Scientist: A helical phenylalanine stands out at this site on the target, methylated-DNA--[protein]-cysteine S-methyltransferase.

The target sequence is: MKAQLLTMSTPDGPFTIIARDGVVLASGWTAVPGELTGQIHPGLLPGEYETVPRLGAVSEAVAEFYAGNPAPAMQVPVLQKSGPFRGHAWDMLRTVAPGHPVTYTEYAELSGNVKAVRAAASACAFNAAALFVPCHRVIRSDGSLGGFRWGLAIKESLLARERQQALLPSAPG

The starting minibinder is: SEEEEARLLDRLQDLTSKFFKEMRGTYPGLFTEEEWDALYDFDDAAQAATSVEELFDAAEELRERLQ

Backbone model:
Amino acid sequence: MKAQLLTMSTPDGPFTIIARDGVVLASGWTAVPGELTGQIHPGLLPGEYETVPRLGAVSEAVAEFYAGNPAPAMQVPVLQKSGPFRGHAWDMLRTVAPGHPVTYTEYAELSGNVKAVRAAASACAFNAAALFVPCHRVIRSDGSLGGFRWGLAIKESLLARERQQALLPSAPG
Amino acid sequence: SEEEEARLLDRLQDLTSKFFKEMRGTYPGLFTEEEWDALYDFDDAAQAATSVEELFDAAEELRERLQ
């Protein structure tokens, strides 16, 4: 089955999603799909792509995030492949609450080995599914941002939005 | 010393990460799926290593899986 490709406008610029059967394989703040396909494990790499105007719940979750509701993005199915530590680390990253970022050391501990801070940082660097696997929520212990594939300005914007949401009362009204 | 080993480990981990990224970015078609599985497992284990011995163990596992 073909993978679906969508680029949508966001306040942080164009955001591109590659999904197959409603499952995100890669995403990031770029209008260039080649910047995403290079991050997908070769065994998961789609052979064919179809550009679509929407991706159902997947694109709705992105729109919801920017409308002030970050929760739907964590419900979107994601498929990434790597070794067992990194795969587990990605699973644990989805449990980090918006507005409550963790340090790289805390993320390493959450991922099962407090000594493996480099491996935790590597999990962030190799994350193909930005926003849906929220590697932007991992920062340095001194409060500085560390790295982010899509640029520190975007990382700061995401964190600021999530902080603002953690402070506001939720809908319905 | 332990400080010297930690610095060596850090440099080796950095080198392996850069090498892995280059291979993935430049030569994605060079390896079979099984070989890529071995390379991804290697990089994962190498970055999680807490000693030079653990890193070398991961490299030996890769060597065996590649042939």

Colleague: That is target F126, which meets the binder's first helix. Every structure and outcome here is a prediction, untested by experiment.

Scientist: Swaps are always in the binder, and the partners I name are the target's. F20 and K21 touch F126, while second-helix Y40 lies against H41, P42 and S82. Is F20Y+K21L+Y40F affinity-enhancing, affinity-reducing or neutral?

Colleague: Strongly affinity-reducing, by prediction. No reliable bound arrangement emerges, so contacts cannot tell us which swap is responsible.

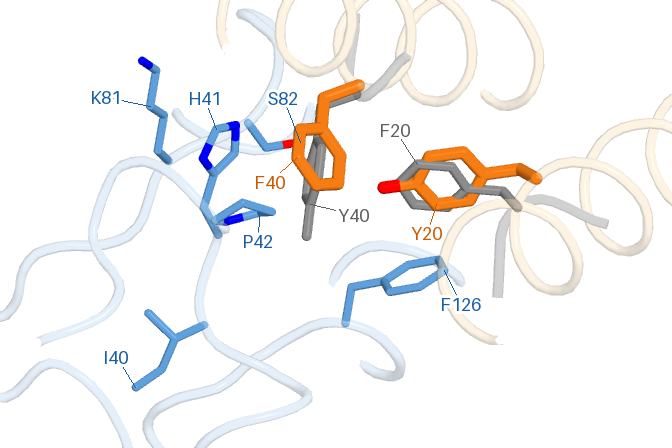
Y40F and F20Y near target H41, P42, S82 and F126, with old side chains gray, new ones orange and target residues blue. These views use one predicted model apiece and draw its polar contacts as dashes; the description keeps to bonds found in a majority of the models.

Scientist: In helix two, E33 touches G43 and forms a salt bridge with K81. Is E33I expected to increase affinity?

Colleague: Yes, an increase is expected, and this becomes the current lead. I33 loses the bridge but stays against G43, a spot that may prefer a compact nonpolar neighbour.

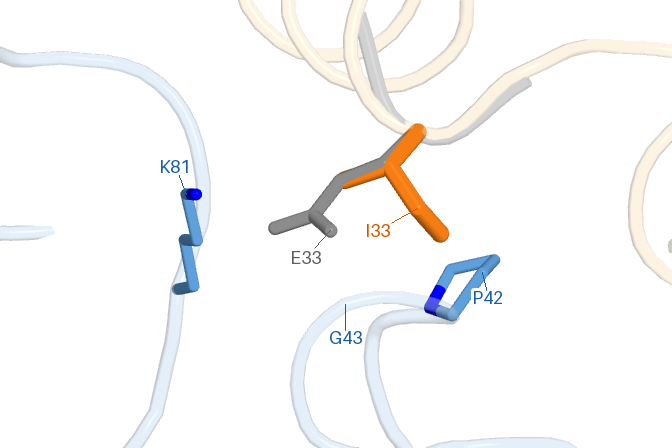
E33I beside target P42, G43 and K81.

Scientist: K21 rests on F126. How does K21F compare with the current lead?

Colleague: It falls short in predicted affinity. F21 still touches F126, so offering a ring here apparently does not make up for losing the flexible, charged lysine.

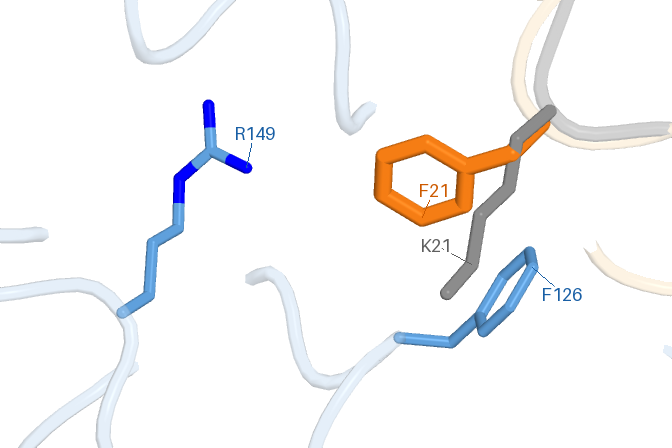
K21F with target F126 and R149.

Scientist: Q47, in helix two, contacts R118, A119 and S122, with a backbone hydrogen bond to A119. How would binding shift with Q47T?

Colleague: It is not predicted to shift. T47 keeps R118 and A119 but loses S122 and the bond, and binder K21 leaves F126. Those contacts seem dispensable here.

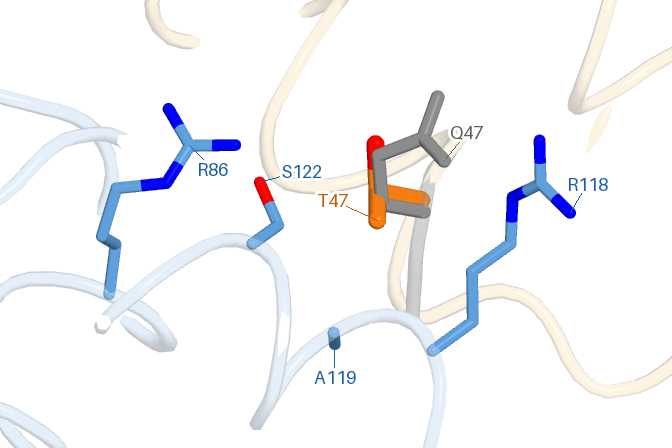
Q47T near target R118, A119 and S122.

Scientist: First-helix K18 has no steady partner. Will the target be bound less tightly after K18A?

Colleague: No, about equally tightly, as modelled. A18 also lacks a partner, which probably explains it, although binder Q13 gains a hydrogen bond to R118. Ties are not carried forward.

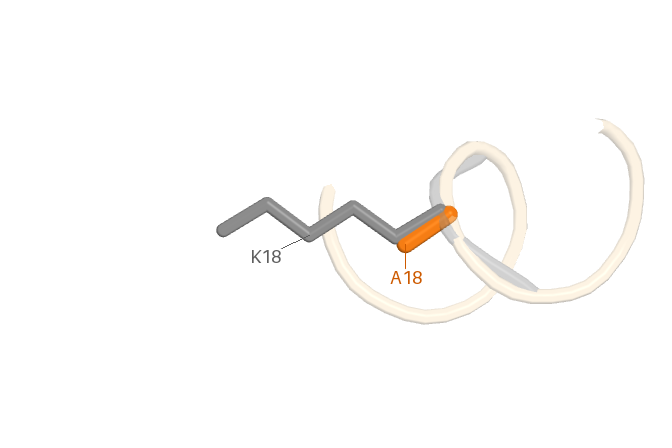
K18A, with no target residue close enough to draw.

Scientist: I33 touches G43, W36 touches P42, and loop residue T50 touches K115. Does I33L+W36R+T50Q improve binding?

Colleague: No, predicted binding is far worse. L33 moves to P42, while R36 and Q50 keep the old partners. Losing tryptophan's broad face against proline may hurt, but this trial does not isolate it.

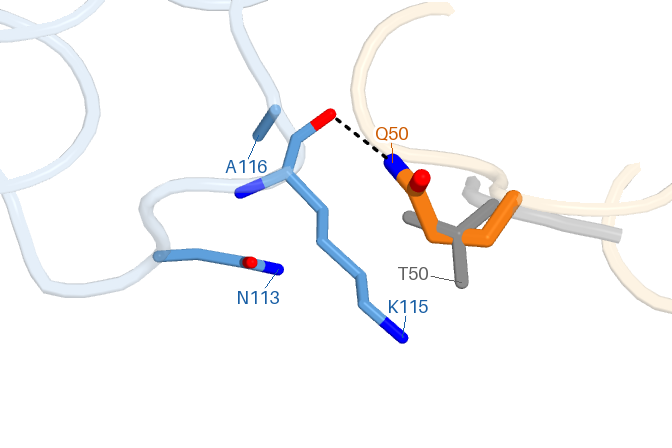
T50Q near target N113, K115 and A116.

Scientist: A48, in helix two, sits against F85. How would you categorise A48D?

Colleague: As sharply affinity-reducing, in the prediction. D48 keeps F85 and hydrogen-bonds to N113, which probably cannot repay the cost of stripping water from a charge beside that ring.

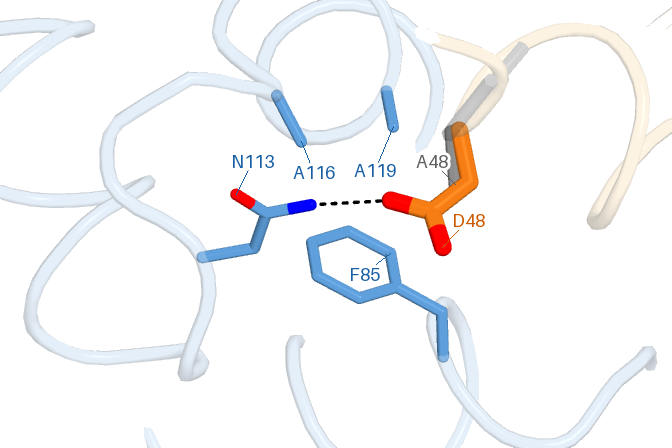
A48D beside target F85 and N113.

Scientist: Returning to I33, against G43, should I33M raise affinity?

Colleague: No; a decrease is expected. M33 touches P42 instead. A long, flexible chain may fit less well than one branched near the backbone.

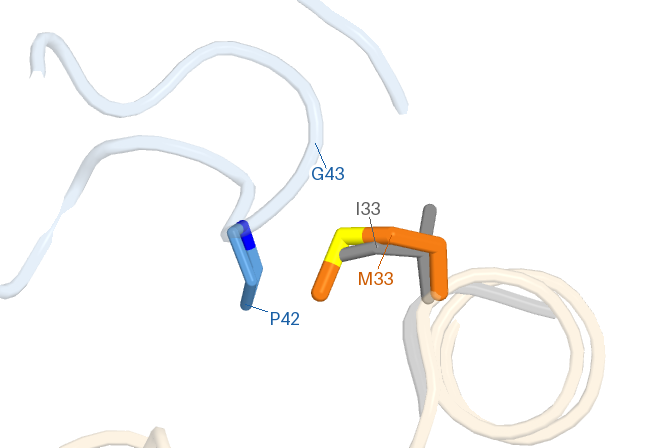
I33M with target P42 and G43.

Scientist: Second-helix D43 forms a salt bridge with R86, and A48 touches F85. How does D43S+A48L measure up?

Colleague: It is predicted to outperform the current lead and replaces it. S43 hydrogen-bonds to R86, including through backbone, and L48 spans F85 and A119, plausibly filling a nonpolar patch. Binder Q13 bonds to R118, and binder R24 to Q39's backbone, while Q47's backbone bond and T50's contact disappear. Either swap could be responsible.

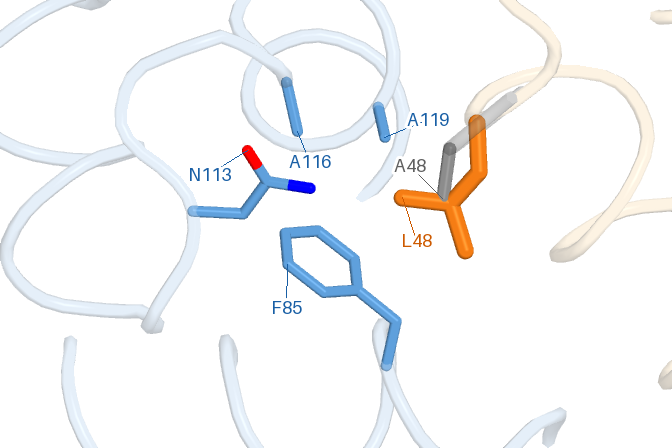
A48L near target F85 and A119.

Scientist: K21 touches F126, while T50 and third-helix R63 now lack steady partners. What would K21R+T50E+R63E do to binding?

Colleague: Little shift is expected. R21 retains F126, E50 only grazes K115, and E63 has no partner, so the interface seems essentially unchanged.

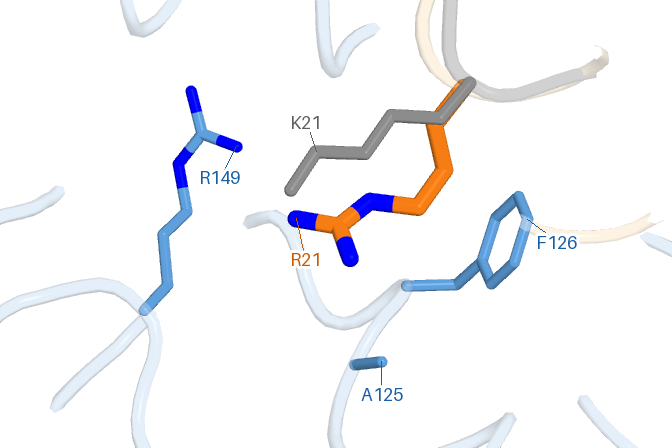
K21R near target A125, F126 and R149.

Scientist: R24 lies against Q39 and F126 and bonds to Q39's backbone; S43 bonds to R86. Will R24T+S43N loosen binding?

Colleague: Yes, looser binding is predicted. T24 merely brushes G38, and N43 keeps a hydrogen bond to R86 but loses the backbone one. Either loss might matter.

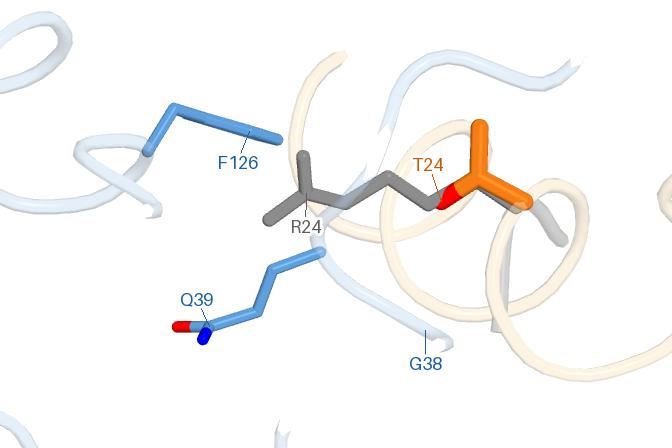
R24T with target G38, Q39 and F126.

Scientist: F20 touches F126, and R24 touches Q39 and F126. Second-helix D44 nestles against G83, F85 and R86, bonding to the backbone of F85 and R86. Does F20Y+R24S+D44E help?

Colleague: No, computed binding is much worse. Y20 scarcely reaches F126, S24 touches P42, and E44 keeps its bonds and adds P84, while binder S43 loses its backbone bond. Both trials containing F20Y fare badly, making the added hydroxyl a suspect, though an unproven one.

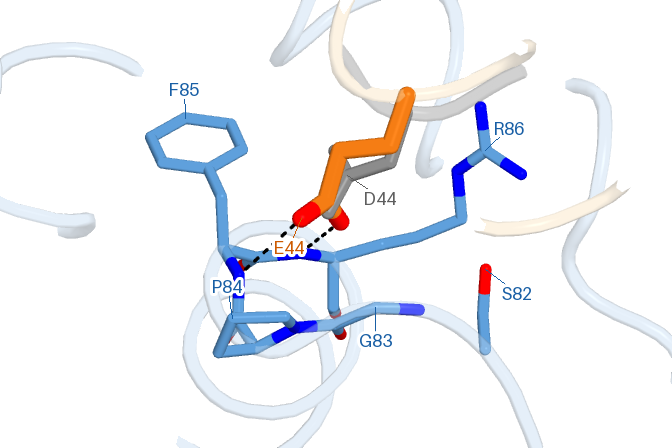
D44E beside target G83, P84, F85 and R86.

Scientist: R24 meets Q39 and F126, and I33 now covers P42 and G43. Which category fits R24S+I33T?

Colleague: Affinity-neutral, as modelled. S24 skims G38 and P42, T33 skims H41, G43 and K81, and binder K21 gains a bond to A125's backbone. The arginine seems replaceable here, and threonine's isoleucine-like branching may suffice.

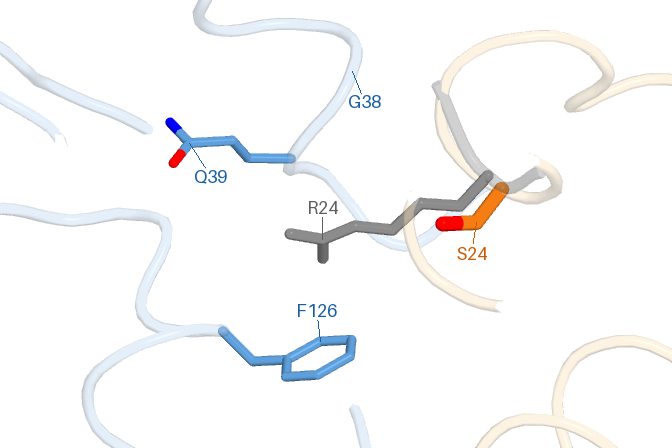
R24S near target G38, Q39 and F126.

Scientist: With K21 on F126 and S43 bonded to R86, is K21R+S43D expected to increase affinity?

Colleague: No; no change is expected. R21 keeps F126 and D43 restores the salt bridge, while binder D44 loses its packing against R86. This hints that L48 drives the earlier gain, although K21R clouds the comparison.

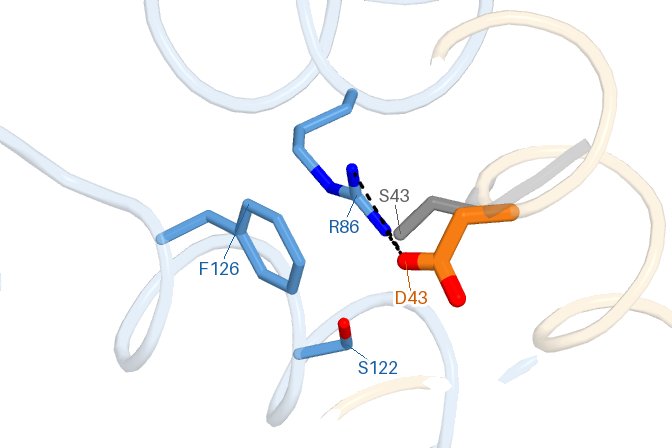
S43D with target R86, S122 and F126.

Scientist: First-helix S17 grazes F126, D44 holds the backbone of F85 and R86, and Q47 contacts R118, A119 and S122. How does S17A+D44E+Q47M compare?

Colleague: Its predicted affinity closely matches the current lead's. A17 loses contact, while E44 and M47 keep the old partners, suggesting both are tolerated. Binder R24 gains bonds to the backbone of A125 and F126, Y40 trades P42 for F126, and K21 leaves F126.

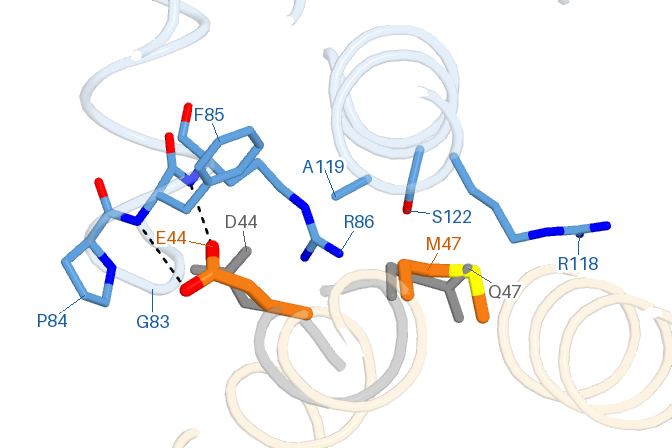
D44E and Q47M near target F85, R86, R118 and S122.

Scientist: R24 bonds to the target backbone at Q39, and D44 at F85 and R86. How would binding shift with R24M+D44Q?

Colleague: It is predicted to weaken greatly. M24 keeps its packing without the bond, Q44 keeps its bonds, and binder S43 loses its backbone bond. Since R24 seems replaceable elsewhere, I suspect the lost negative charge at 44, which suits backbone amides at the start of a target helix.

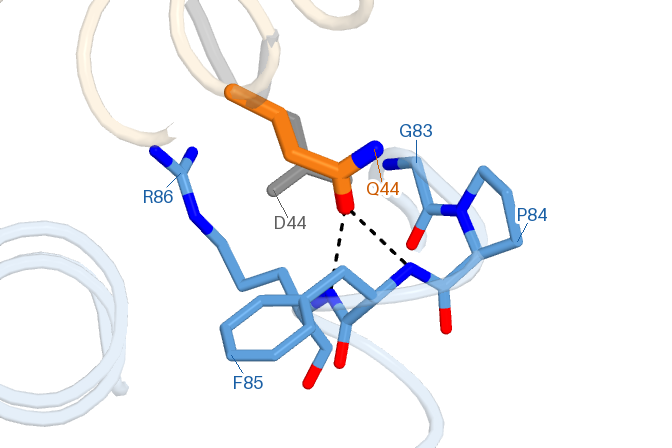
D44Q beside target G83, P84, F85 and R86.

Scientist: In helix one, T16 and F19 have no steady partners, and S17 only brushes F126. Will T16V+S17E+F19G leave the target less tightly bound?

Colleague: No, more tightly, by prediction, and this becomes the current lead. E17 hydrogen-bonds to S122 and lies against F126, so its longer reach may help. V16 and G19 make no steady contact, but could contribute indirectly.

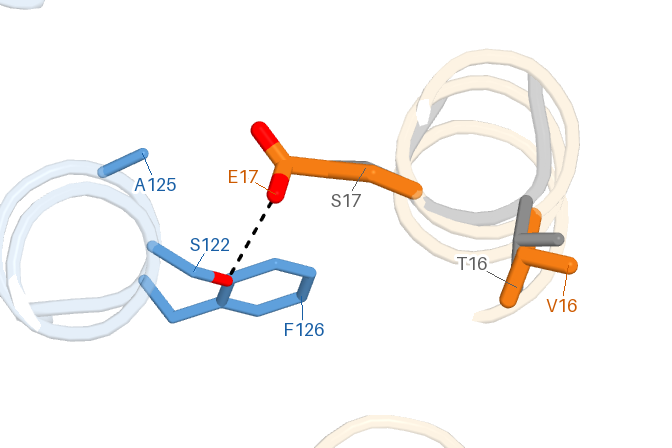
S17E and T16V with target S122, A125 and F126.

Scientist: Q47 now hydrogen-bonds to R118 while touching it, A119 and S122. Does Q47K improve binding?

Colleague: No, it makes predicted binding far worse. K47 keeps A119 and S122 but leaves R118, probably through charge repulsion, since uncharged threonine and methionine appear tolerated. Binder E17 also loses its bond to S122, and Q13 its packing against R118.

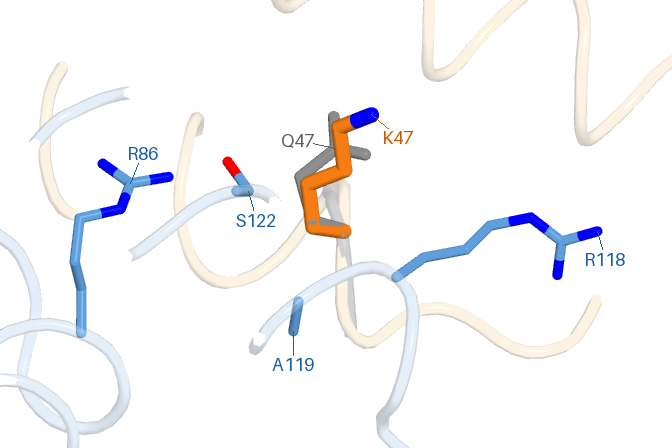
Q47K near target R86, R118, A119 and S122.

Scientist: Q13 bonds to R118, Y40 covers H41, P42 and S82, and neighbouring D41 skims S82, G83 and P84. How would you categorise Q13D+Y40H+D41W?

Colleague: Strongly affinity-reducing, as computed. D13 forms a salt bridge with R118, but binder D14 and Q47 lose their hold on that arginine. H40 bonds to S82 and leaves P42, and W41 meets P84. The new contacts may displace better ones, though no single swap can be blamed.

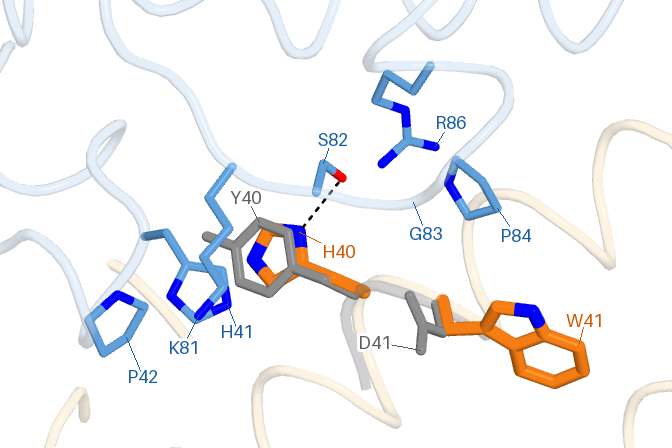
Y40H and D41W near target H41, P42, S82 and P84.

Scientist: Which design comes out best overall?

Colleague: The one carrying T16V+S17E+F19G+E33I+D43S+A48L, predicted to bind far better than the start, with a confidently modelled interface.

Its sequence is: SEEEEARLLDRLQDLVEKGFKEMRGTYPGLFTIEEWDALYDFSDAAQLATSVEELFDAAEELRERLQ

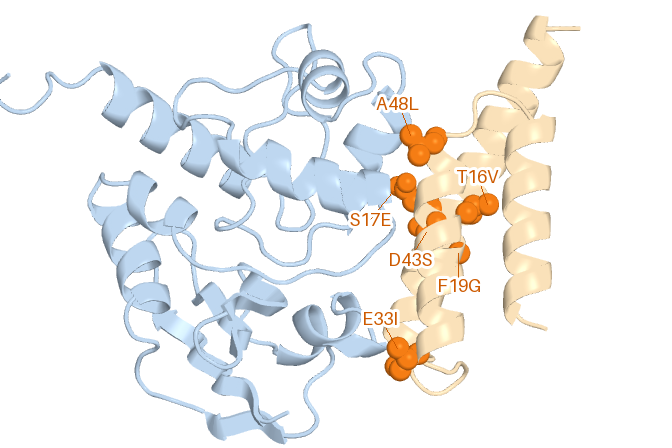
The final complex, with the target pale blue, the binder pale orange and side chains that differ from the start as orange spheres.

Scientist: What does this target want from a binder?

Colleague: The predictions favor a first helix that surrounds target F126 with E17, F20, K21 and R24, and offers D10, Q13 and D14 to target R118. On the second helix, they favor isoleucine at 33 against P42 and G43, an acid at 44 for the backbone of F85 and R86, an uncharged side chain at 47, and leucine at 48 against F85 and A119. Binder D37 holds H41 and K81, while serine or aspartate at 43 can serve R86.

They disfavor aspartate at 48, lysine at 47, phenylalanine at 21 and methionine at 33. They also favor keeping the aromatic F20, W36 and Y40, although that advice, like the preference at 44 and the gains at 17 and 48, rests on combined swaps.